Predicted effects of edits in a nanobody against a Cro/CI family transcriptional regulator

The target was a Cro/CI family transcriptional regulator from Actinomycetes.

Target sequence: MKIQWRLRMAAAQREVWTGTELRRLLAEKAGLELSSASVSALFTKEPSQVKMTTLAALCTALDCSPNDLIEVDTTPVERPVAPPRAVADLPKAASAHGRSMPPL

Starting nanobody, numbered sequentially along the chain: QVQLQESGGGLVQAGGSLRLSCAASGTGFRIILGGWYRQAPGKEREFVAAIDDDDNTLYADSVKGRFTISRDNAKNTVYLQMNSLKPEDTAVYYCAVLVRYLETGELAAYWGQGTQVTVSS

In silico complex, binder last:
């Protein structure tokens, strides 16, 4: 599973190019007071965590949705090719087989 | 200080192509976000495209499939390839970049002066 933090892209779409401007918008539109360092970190790093209140404030400041800030690859991972071998638990339709095979 | 030089604009027939370039002068920085905006006469400036330093891109709906943003780190240059141009694409195109200075890690944003693109029917 991959996740991309796209704050800079969402901000650019709204012509916000600096942490200083984002900090101002957070304070003015969302009432969230973050330090310059905190805003700069959001702007330059992929955070491992973000508070839900900070996420909501960013959406308010930039007039965007959470999907504008985060892109997630939801492609399922492939499972190993060894599905459960349920020979004893299967309905009797499978009883025509004379032996079992190990899974691959 | 970083200065941006846009080039590649001009007059082109509808259906044609242009490639805009935005070269950042100077040393000691890396471009971490590049973007293009445009402003037609009498209209508000609008977002066109952006690219980050992992080559992720974002496009305005009006240009998707026709325009491609790219970058060349060795030349500190951001490009906008514009294909299948329409008269509605006529505007002054502005590039913008966000740089990170290598010594300090500090960020700074810069804007170009604009280049005219005119698409005739």
């Amino acid at each position: 599973m991959k996740i991309q933090w796209r704050l800079r892209m969402a901000a650019a779409q709204r012509e916000v190019w600096t942490g200083t401007e984002l900090r101002r918008l957070l304070a003015e539109k969302a009432g969230l007071e973050l330090s310059s360092a905190s805003v700069s970190a959001l702007f330059t790093k992929e955070p491992s965590q973000v508070k839900m209140t900070t996420l909501a404030a960013l959406c308010t400041a930039l007039d965007c949705s959470p999907n504008d800030l985060i892109e997630v690859d939801t492609t399922p991972v492939e499972r190993p090719v060894a599905p459960p071998r349920a020979v004893a638990d299967l309905p009797k339709a499978a009883s025509a087989h004379g032996r079992s095979m190990p899974p691959l | 200080q970083v200065q941006l030089q846009e080039s590649g604009g001009g007059l082109v027939q509808a259906g044609g192509s242009l490639r805009l370039s935005c070269a950042a002068s100077g040393t000691g920085f890396r471009i971490i976000l590049g973007g293009w905006y445009r402003q037609a006469p009498g209209k508000e400036r609008e977002f066109v495209a952006a690219i980050d330093d992992d080559d992720n891109t974002l496009y305005a709906d009006s240009v998707k499939g026709r325009f491609t943003i790219s970058r060349d780190n060795a030349k500190n240059t951001v490009y906008l390839q514009m294909n299948s141009l329409k008269p509605e694409d006529t505007a002054v195109y502005y590039c913008a970049v966000l740089v990170r200075y290598l010594e300090t890690g500090e960020l700074a944003a810069y804007w170009g002066q604009g280049t005219q693109v005119t698409v005739s029917s």

All structures and effects on binding described here were computed, and none was measured experimentally.

The CDR2 and CDR3 edits D54S+L107E in the binder were predicted to leave binding about as it was. Binder position 54 made no lasting contact as either Asp or Ser. Leu107 had rested against target Thr44, whereas Glu107 formed a salt bridge with target Arg8. The pose shifted, and binder Ile32 and Asp53 lost their packing and salt bridge with Arg8, suggesting an exchange of partners with no net gain. The starting design remained the template, the best design so far and the basis for the next variant.

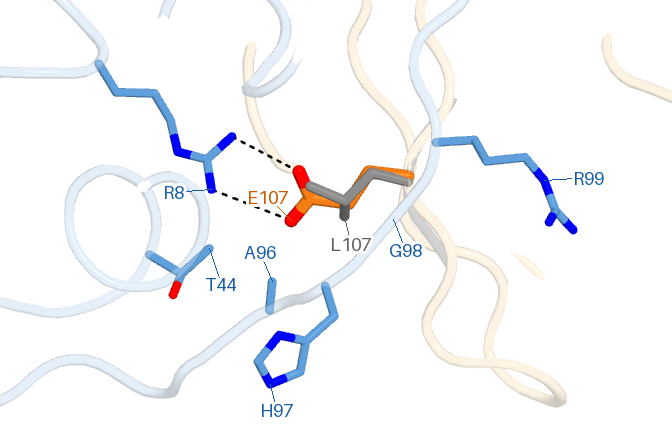
L107E with target Arg8 and Thr44, the old binder laid onto the new pose, showing the old side chain in gray, the new in orange and target residues in blue. These views use one predicted model apiece and draw its polar contacts as dashes; the description keeps to bonds found in a majority of the models.

With I32E+A96Y, the predicted affinity of the binder for the target fell sharply. In the template, Ile32 lay against target Arg8 and hydrogen-bonded to it through the backbone, while Ala96 sat against target Trp17. The variant could not be placed reliably. A tyrosine may have been too bulky beside Trp17, but the two edits could not be separated, and both were dropped.

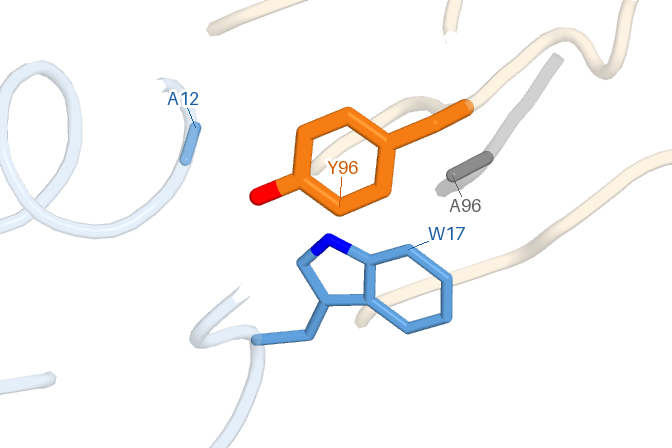
A96Y with target Ala12 and Trp17.

When G35S+L107F was applied, binding was expected to persist largely unchanged. In CDR1, Ser35 packed against target Trp17, which Gly35 had only grazed, and Phe107 took over the leucine's contact with target Thr44. Binder Leu33 gained contacts with target Met9 and Ala12, and binder Asn56 hydrogen-bonded to target Arg6, but binder Asp53 lost its salt bridge with target Arg8. The template was retained.

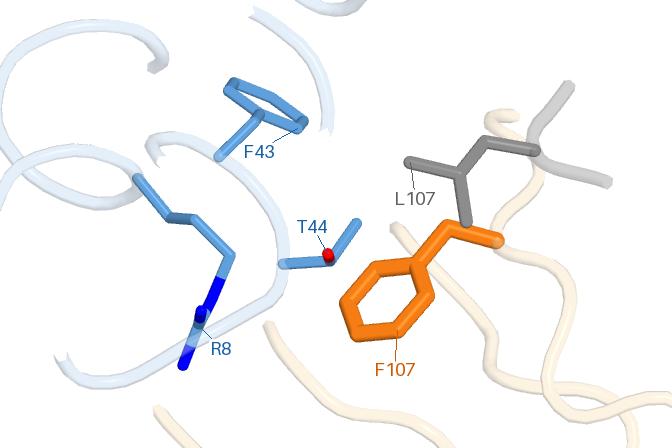
L107F with target Arg8, Phe43 and Thr44.

Predicted binding after L33N+L98I was much weaker. Both binder leucines, in CDR1 and CDR3, had lain against target Trp17. Asn33 gave up that contact and added a hydrogen bond to target Arg8, while Ile98 stayed on the tryptophan. Binder Trp111 moved from target Glu15 to Trp17. The β-branched isoleucine may have fitted the ring less well, but the contacts did not explain so large a loss. Neither edit was kept.

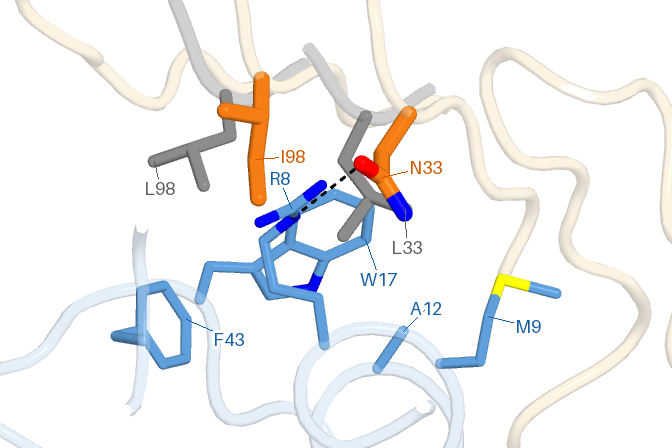
L33N+L98I with target Arg8, Met9, Ala12 and Trp17.

The computed effect of G35D+L107V on this binder was a large drop in affinity. No dependable pose emerged, and the variant was discarded. Because binder position 107, beside target Thr44, had accepted both Glu and Phe, Asp35 was the likelier cause. It would have placed a charge, which is costly to bury, where glycine had just reached the ring of target Trp17.

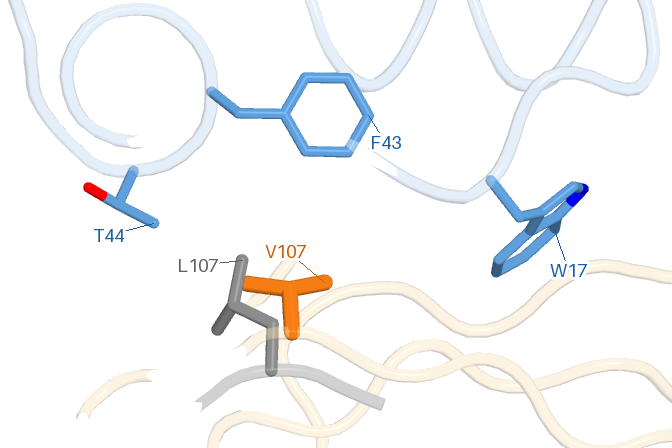
L107V with target Trp17, Phe43 and Thr44, the variant laid onto the template's pose.

The CDR2 and CDR3 edits D53E+A108P left modelled binding about the same. Binder Asp53 had formed a salt bridge with target Arg8, whereas the longer Glu53 only brushed it despite carrying the same charge. Binder position 108 had no stable contact before or after, although binder Arg100 gained a hydrogen bond to the backbone of target Thr44. The template did not change.

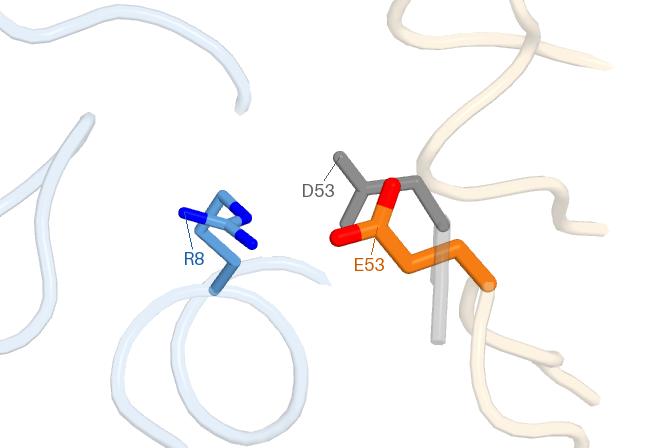
D53E with target Arg8.

With L107E alone, predicted affinity stayed about where it was. Binder residue 107 again traded packing against target Thr44 for a salt bridge with target Arg8, and the arginine again lost its salt bridge with binder Asp53 and its packing with binder Ile32. One acidic partner appeared simply to replace another, and the edit was not adopted.

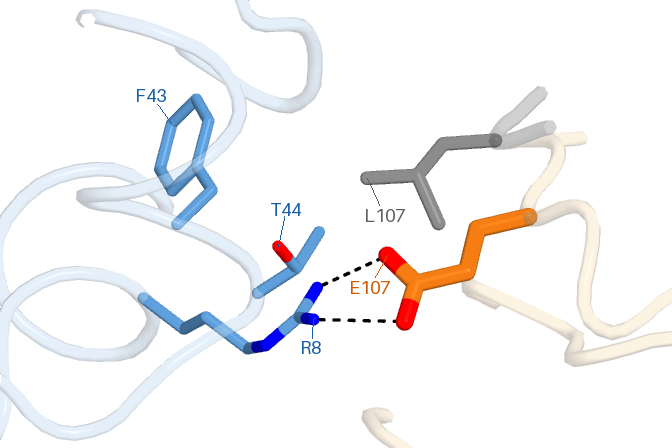
L107E with target Arg8, Phe43 and Thr44.

When G35I was applied, the hold on the target was predicted to weaken. Unlike glycine, binder Ile35 packed against target Ala12 and Trp17. However, binder Phe47 lost its contact with Ala12, binder Leu33 lost its contact with Trp17, and binder Trp111 shifted from target Glu15 to Trp17. The branched side chain probably crowded a site that had accommodated the smaller serine. Gly35 was retained.

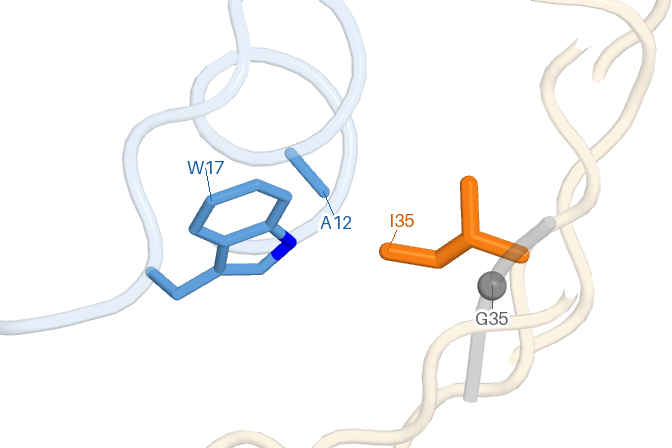
G35I with target Ala12 and Trp17.

Modelled binding after G35Y+D53N was far weaker, and the variant, which had no reliable pose, was set aside. Binder Asn53 lacked the charge that had paired with target Arg8, and binder Tyr35 introduced a large ring beside target Trp17. Crowding at position 35 would agree with the isoleucine result, although this pair did not isolate it.

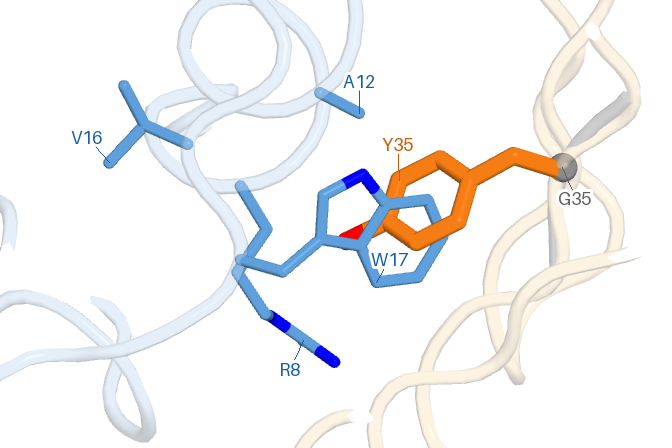
G35Y with target Arg8, Ala12, Val16 and Trp17, the variant laid onto the template's pose.

The effect of N56Y on this binder was to raise predicted affinity. In CDR2, Asn56 had hydrogen-bonded to target Gln4, whereas Tyr56 lay against target Arg6, Met9 and Glu71. Binder Asp52 gained a salt bridge with Arg6, and Met9 gained contacts with binder Leu33 and Asp52 while losing that with Leu58. The broad ring probably suited the methionine and the aliphatic stems of the charged residues. This variant became the template.

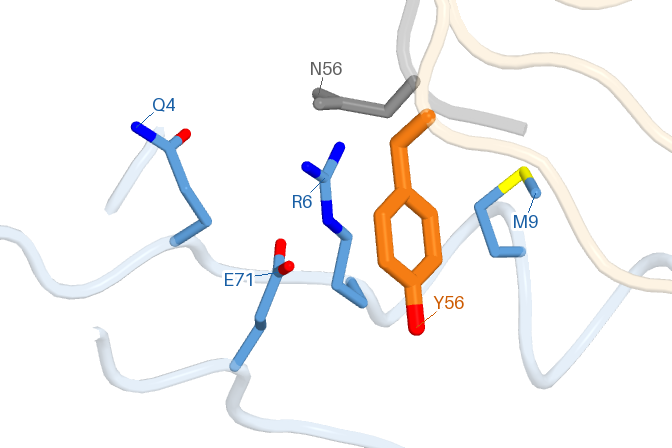
N56Y with target Gln4, Arg6, Met9 and Glu71.

The CDR3 edit L107E in the new template was predicted to leave binding essentially as it was. Binder Glu107 once more left target Thr44 to pair with target Arg8. Binder Leu58 regained target Met9, but binder Leu33 lost its packing against Arg8 and Met9, and a salt bridge between binder Asp54 and target Arg6 disappeared. Gains and losses seemed to cancel, and the edit was not carried forward.

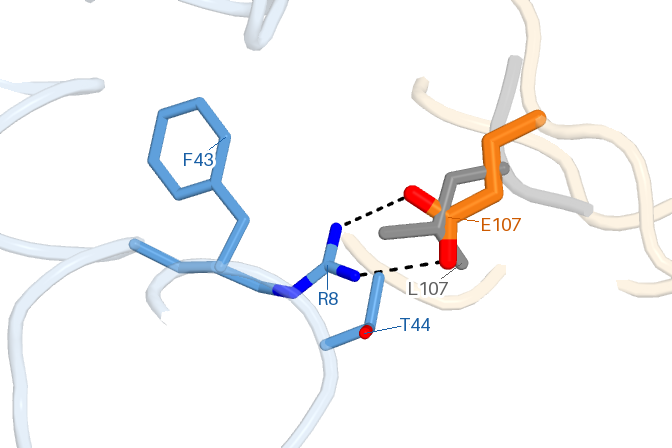
L107E with target Arg8, Phe43 and Thr44.

With E103G+A109V, computed affinity held roughly steady. Position 103 in CDR3 had no persistent contact with the target as either Glu or Gly. Binder Val109 rested against target Trp17 as alanine had, so this side of the ring apparently accepted a slightly larger nonpolar group without benefit. The template stood.

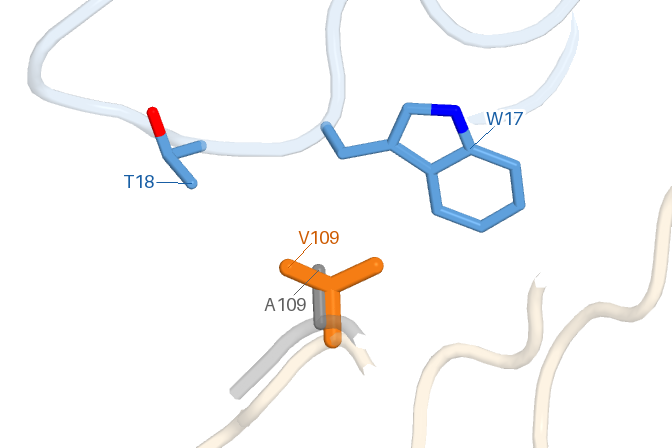
A109V with target Trp17 and Thr18.

When I32W+A96Y was applied, binding was expected to weaken greatly. Binder Trp32 packed against target Arg8 and Thr44, where Ile32 had only skimmed the arginine. Binder Tyr96 reached target Ala12 as well as Trp17, but binder Leu33 and Leu98 both lost contact with that tryptophan. Both variants containing A96Y had fared badly, which suggested that the large ring disrupted packing around Trp17, although it was never tested alone. The pair was rejected.

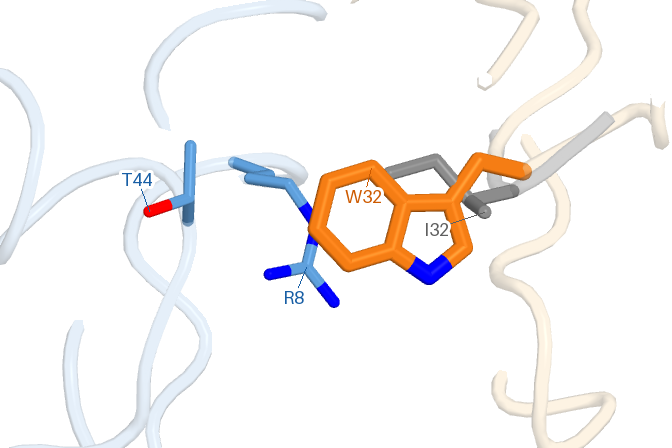
I32W with target Arg8 and Thr44.

Predicted binding after I32L+L33S was stronger. Binder Leu32, like the isoleucine, scarcely reached target Arg8, and Ser33 kept only marginal contact with target Arg8, Met9 and Trp17, against which Leu33 had packed. Binder Leu58 regained Met9. Binder Arg100 lost a hydrogen bond to the backbone of target Thr44 but also no longer lay close to Arg8. Relief of that repulsion between positive charges may have outweighed the lost packing. Neither edit could be credited alone, and both entered the template.

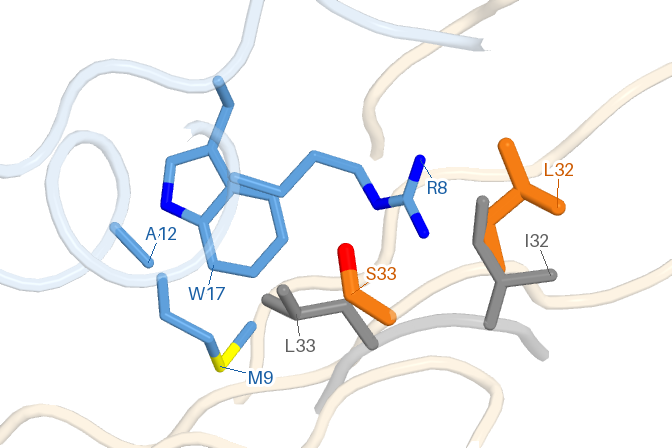
I32L+L33S with target Arg8, Met9, Ala12 and Trp17.

In this binder, S33A+D52E kept modelled affinity about unchanged. Binder Ala33 settled against target Trp17 more closely than serine had. Binder Glu52 preserved the aspartate's salt bridges with target Arg6 and Arg8 and its contact with target Met9, while adding packing against Arg8. A small residue at 33 and an acid at 52 seemed to serve in either form, and the template was left as it was.

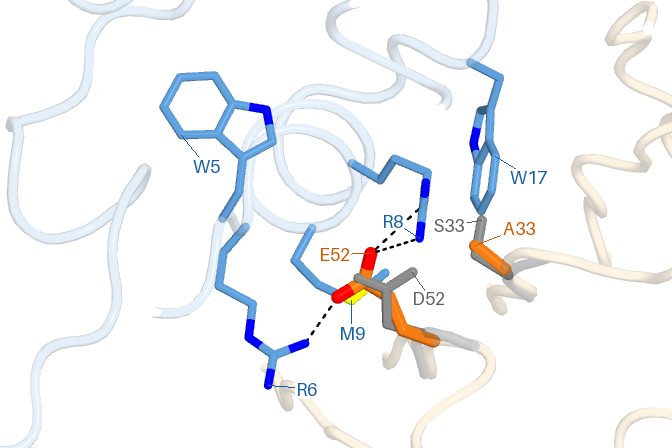
S33A+D52E with target Arg6, Arg8, Met9 and Trp17.

The CDR2 edit D53N in the binder made little difference to predicted binding. The neutral amide lost the salt bridge with target Arg8 and only grazed that residue. The bridge appeared dispensable here, perhaps because binder Asp52 also paired with Arg8. This pointed further to Tyr35 as the problem in G35Y+D53N, albeit in a different template. Asp53 was kept.

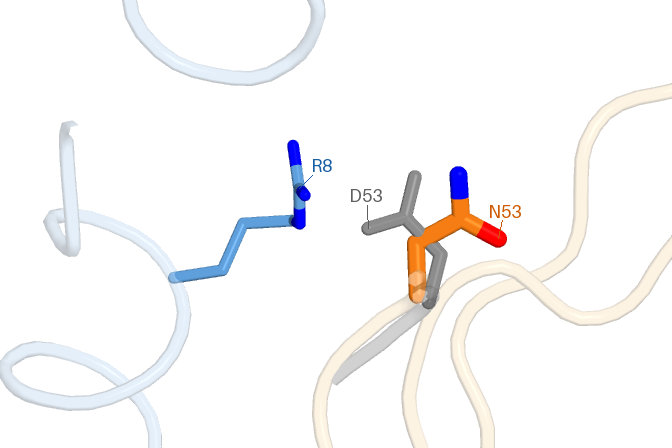
D53N with target Arg8.

With R100L+L107E, the predicted affinity for the target rose. In CDR3, Arg100 had no stable contact by this stage, and Leu100 lightly touched target Thr44. Binder Glu107, instead of pairing with target Arg8, kept the leucine's contact with Thr44 and both packed against and hydrogen-bonded to target Ser40. Binder Leu32, Leu98 and Trp111 gained contacts with target Thr44, Arg8 and Trp17, respectively. Since L107E alone had been neutral in earlier templates, its new role may have depended on Leu100 or the altered CDR1, but R100L was not tested separately. Both edits joined the template.

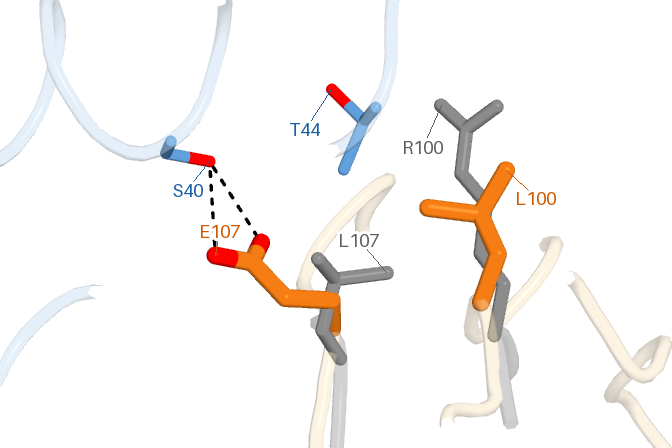
R100L+L107E with target Ser40 and Thr44.

When Y56L+L58T was applied, binding was predicted to weaken. Binder Leu56 kept the tyrosine's contacts with target Arg6 and Met9 but not Glu71. Binder Thr58 still packed against target Met9 and Gln13 and added a hydrogen bond to the latter. Binder Ser33 and Thr57 also gained hydrogen bonds, yet binder Asp52 lost its salt bridges with target Arg6 and Arg8, as did binder Asp54 with Arg6. The new bonds apparently did not compensate, and the edits were dropped.

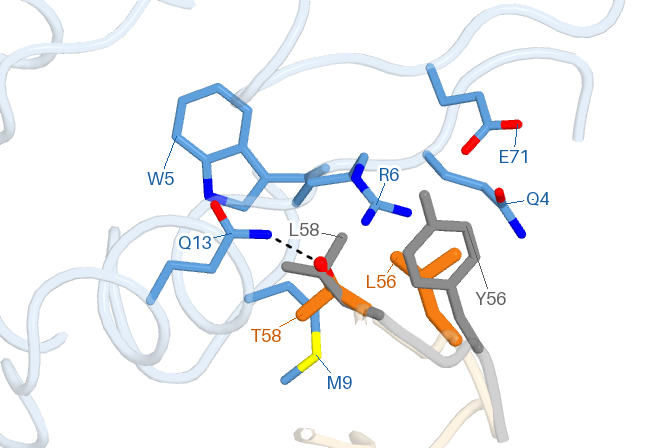
Y56L+L58T with target Arg6, Met9, Gln13 and Glu71.

Computed binding after the reversion Y56N was weaker. Binder Asn56 lay against target Arg6 but no longer covered target Met9 or Glu71. The same salt bridges from binder Asp52 and Asp54 disappeared, while CDR1 gained contacts with target Arg8 and Trp17. This single edit suggested that the tyrosine both supplied packing and helped align the acidic CDR2 loop with the target arginines. Tyr56 was retained.

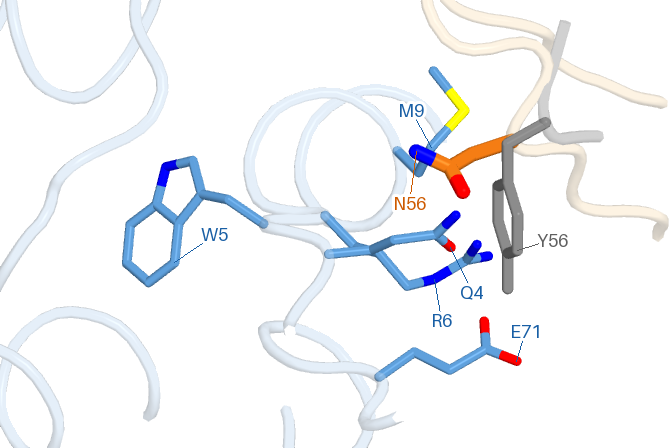
Y56N with target Gln4, Arg6, Met9 and Glu71.

The best design overall carried I32L+L33S+N56Y+R100L+L107E. Its interface was modelled with confidence, and it was predicted to bind far more strongly than the starting nanobody.

Final sequence: QVQLQESGGGLVQAGGSLRLSCAASGTGFRILSGGWYRQAPGKEREFVAAIDDDDYTLYADSVKGRFTISRDNAKNTVYLQMNSLKPEDTAVYYCAVLVLYLETGEEAAYWGQGTQVTVSS

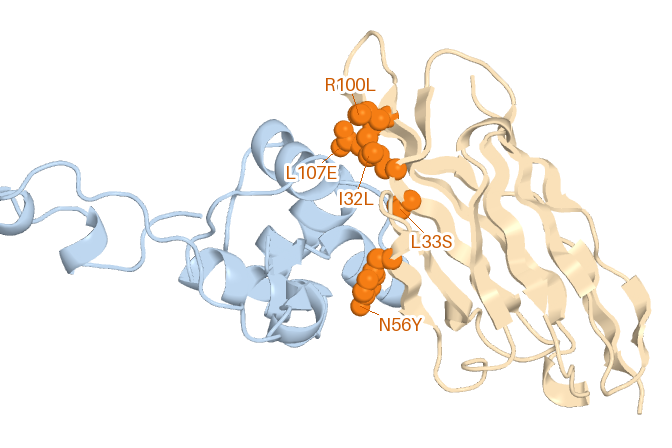
The whole final complex, with the target in pale blue, the binder in pale orange and side chains that differ from the start as orange spheres.

The predictions favored an aromatic residue at binder position 56, where tyrosine covered target Arg6, Met9 and Glu71, together with acidic CDR2 residues facing target Arg6 and Arg8. Either Asp or Glu served at binder position 52, while the charge at 53 was dispensable. They also favored Leu32 with a small residue at 33 in CDR1, and Leu100 with Glu107 in CDR3 opposite target Ser40 and Thr44, each supported only as a pair.

Around target Trp17, the favored binder surface was compact and largely nonpolar, with Gly or Ser at 35, Ala at 96, Leu at 98 and Ala or Val at 109. Unedited framework residues completed the site: binder Tyr37 hydrogen-bonded to target Trp17 and the Ala12 backbone, binder Arg45 paired with target Glu15, binder Phe47 covered target Ala12 and Gln13, and binder Trp111 lay against target Glu15 and Trp17. The predictions argued against replacing binder Tyr56 or placing a bulky residue at 35 and, from paired edits only, against Asp35, Tyr96 and L33N+L98I. An added salt bridge to target Arg8 brought no predicted benefit when it displaced existing contacts.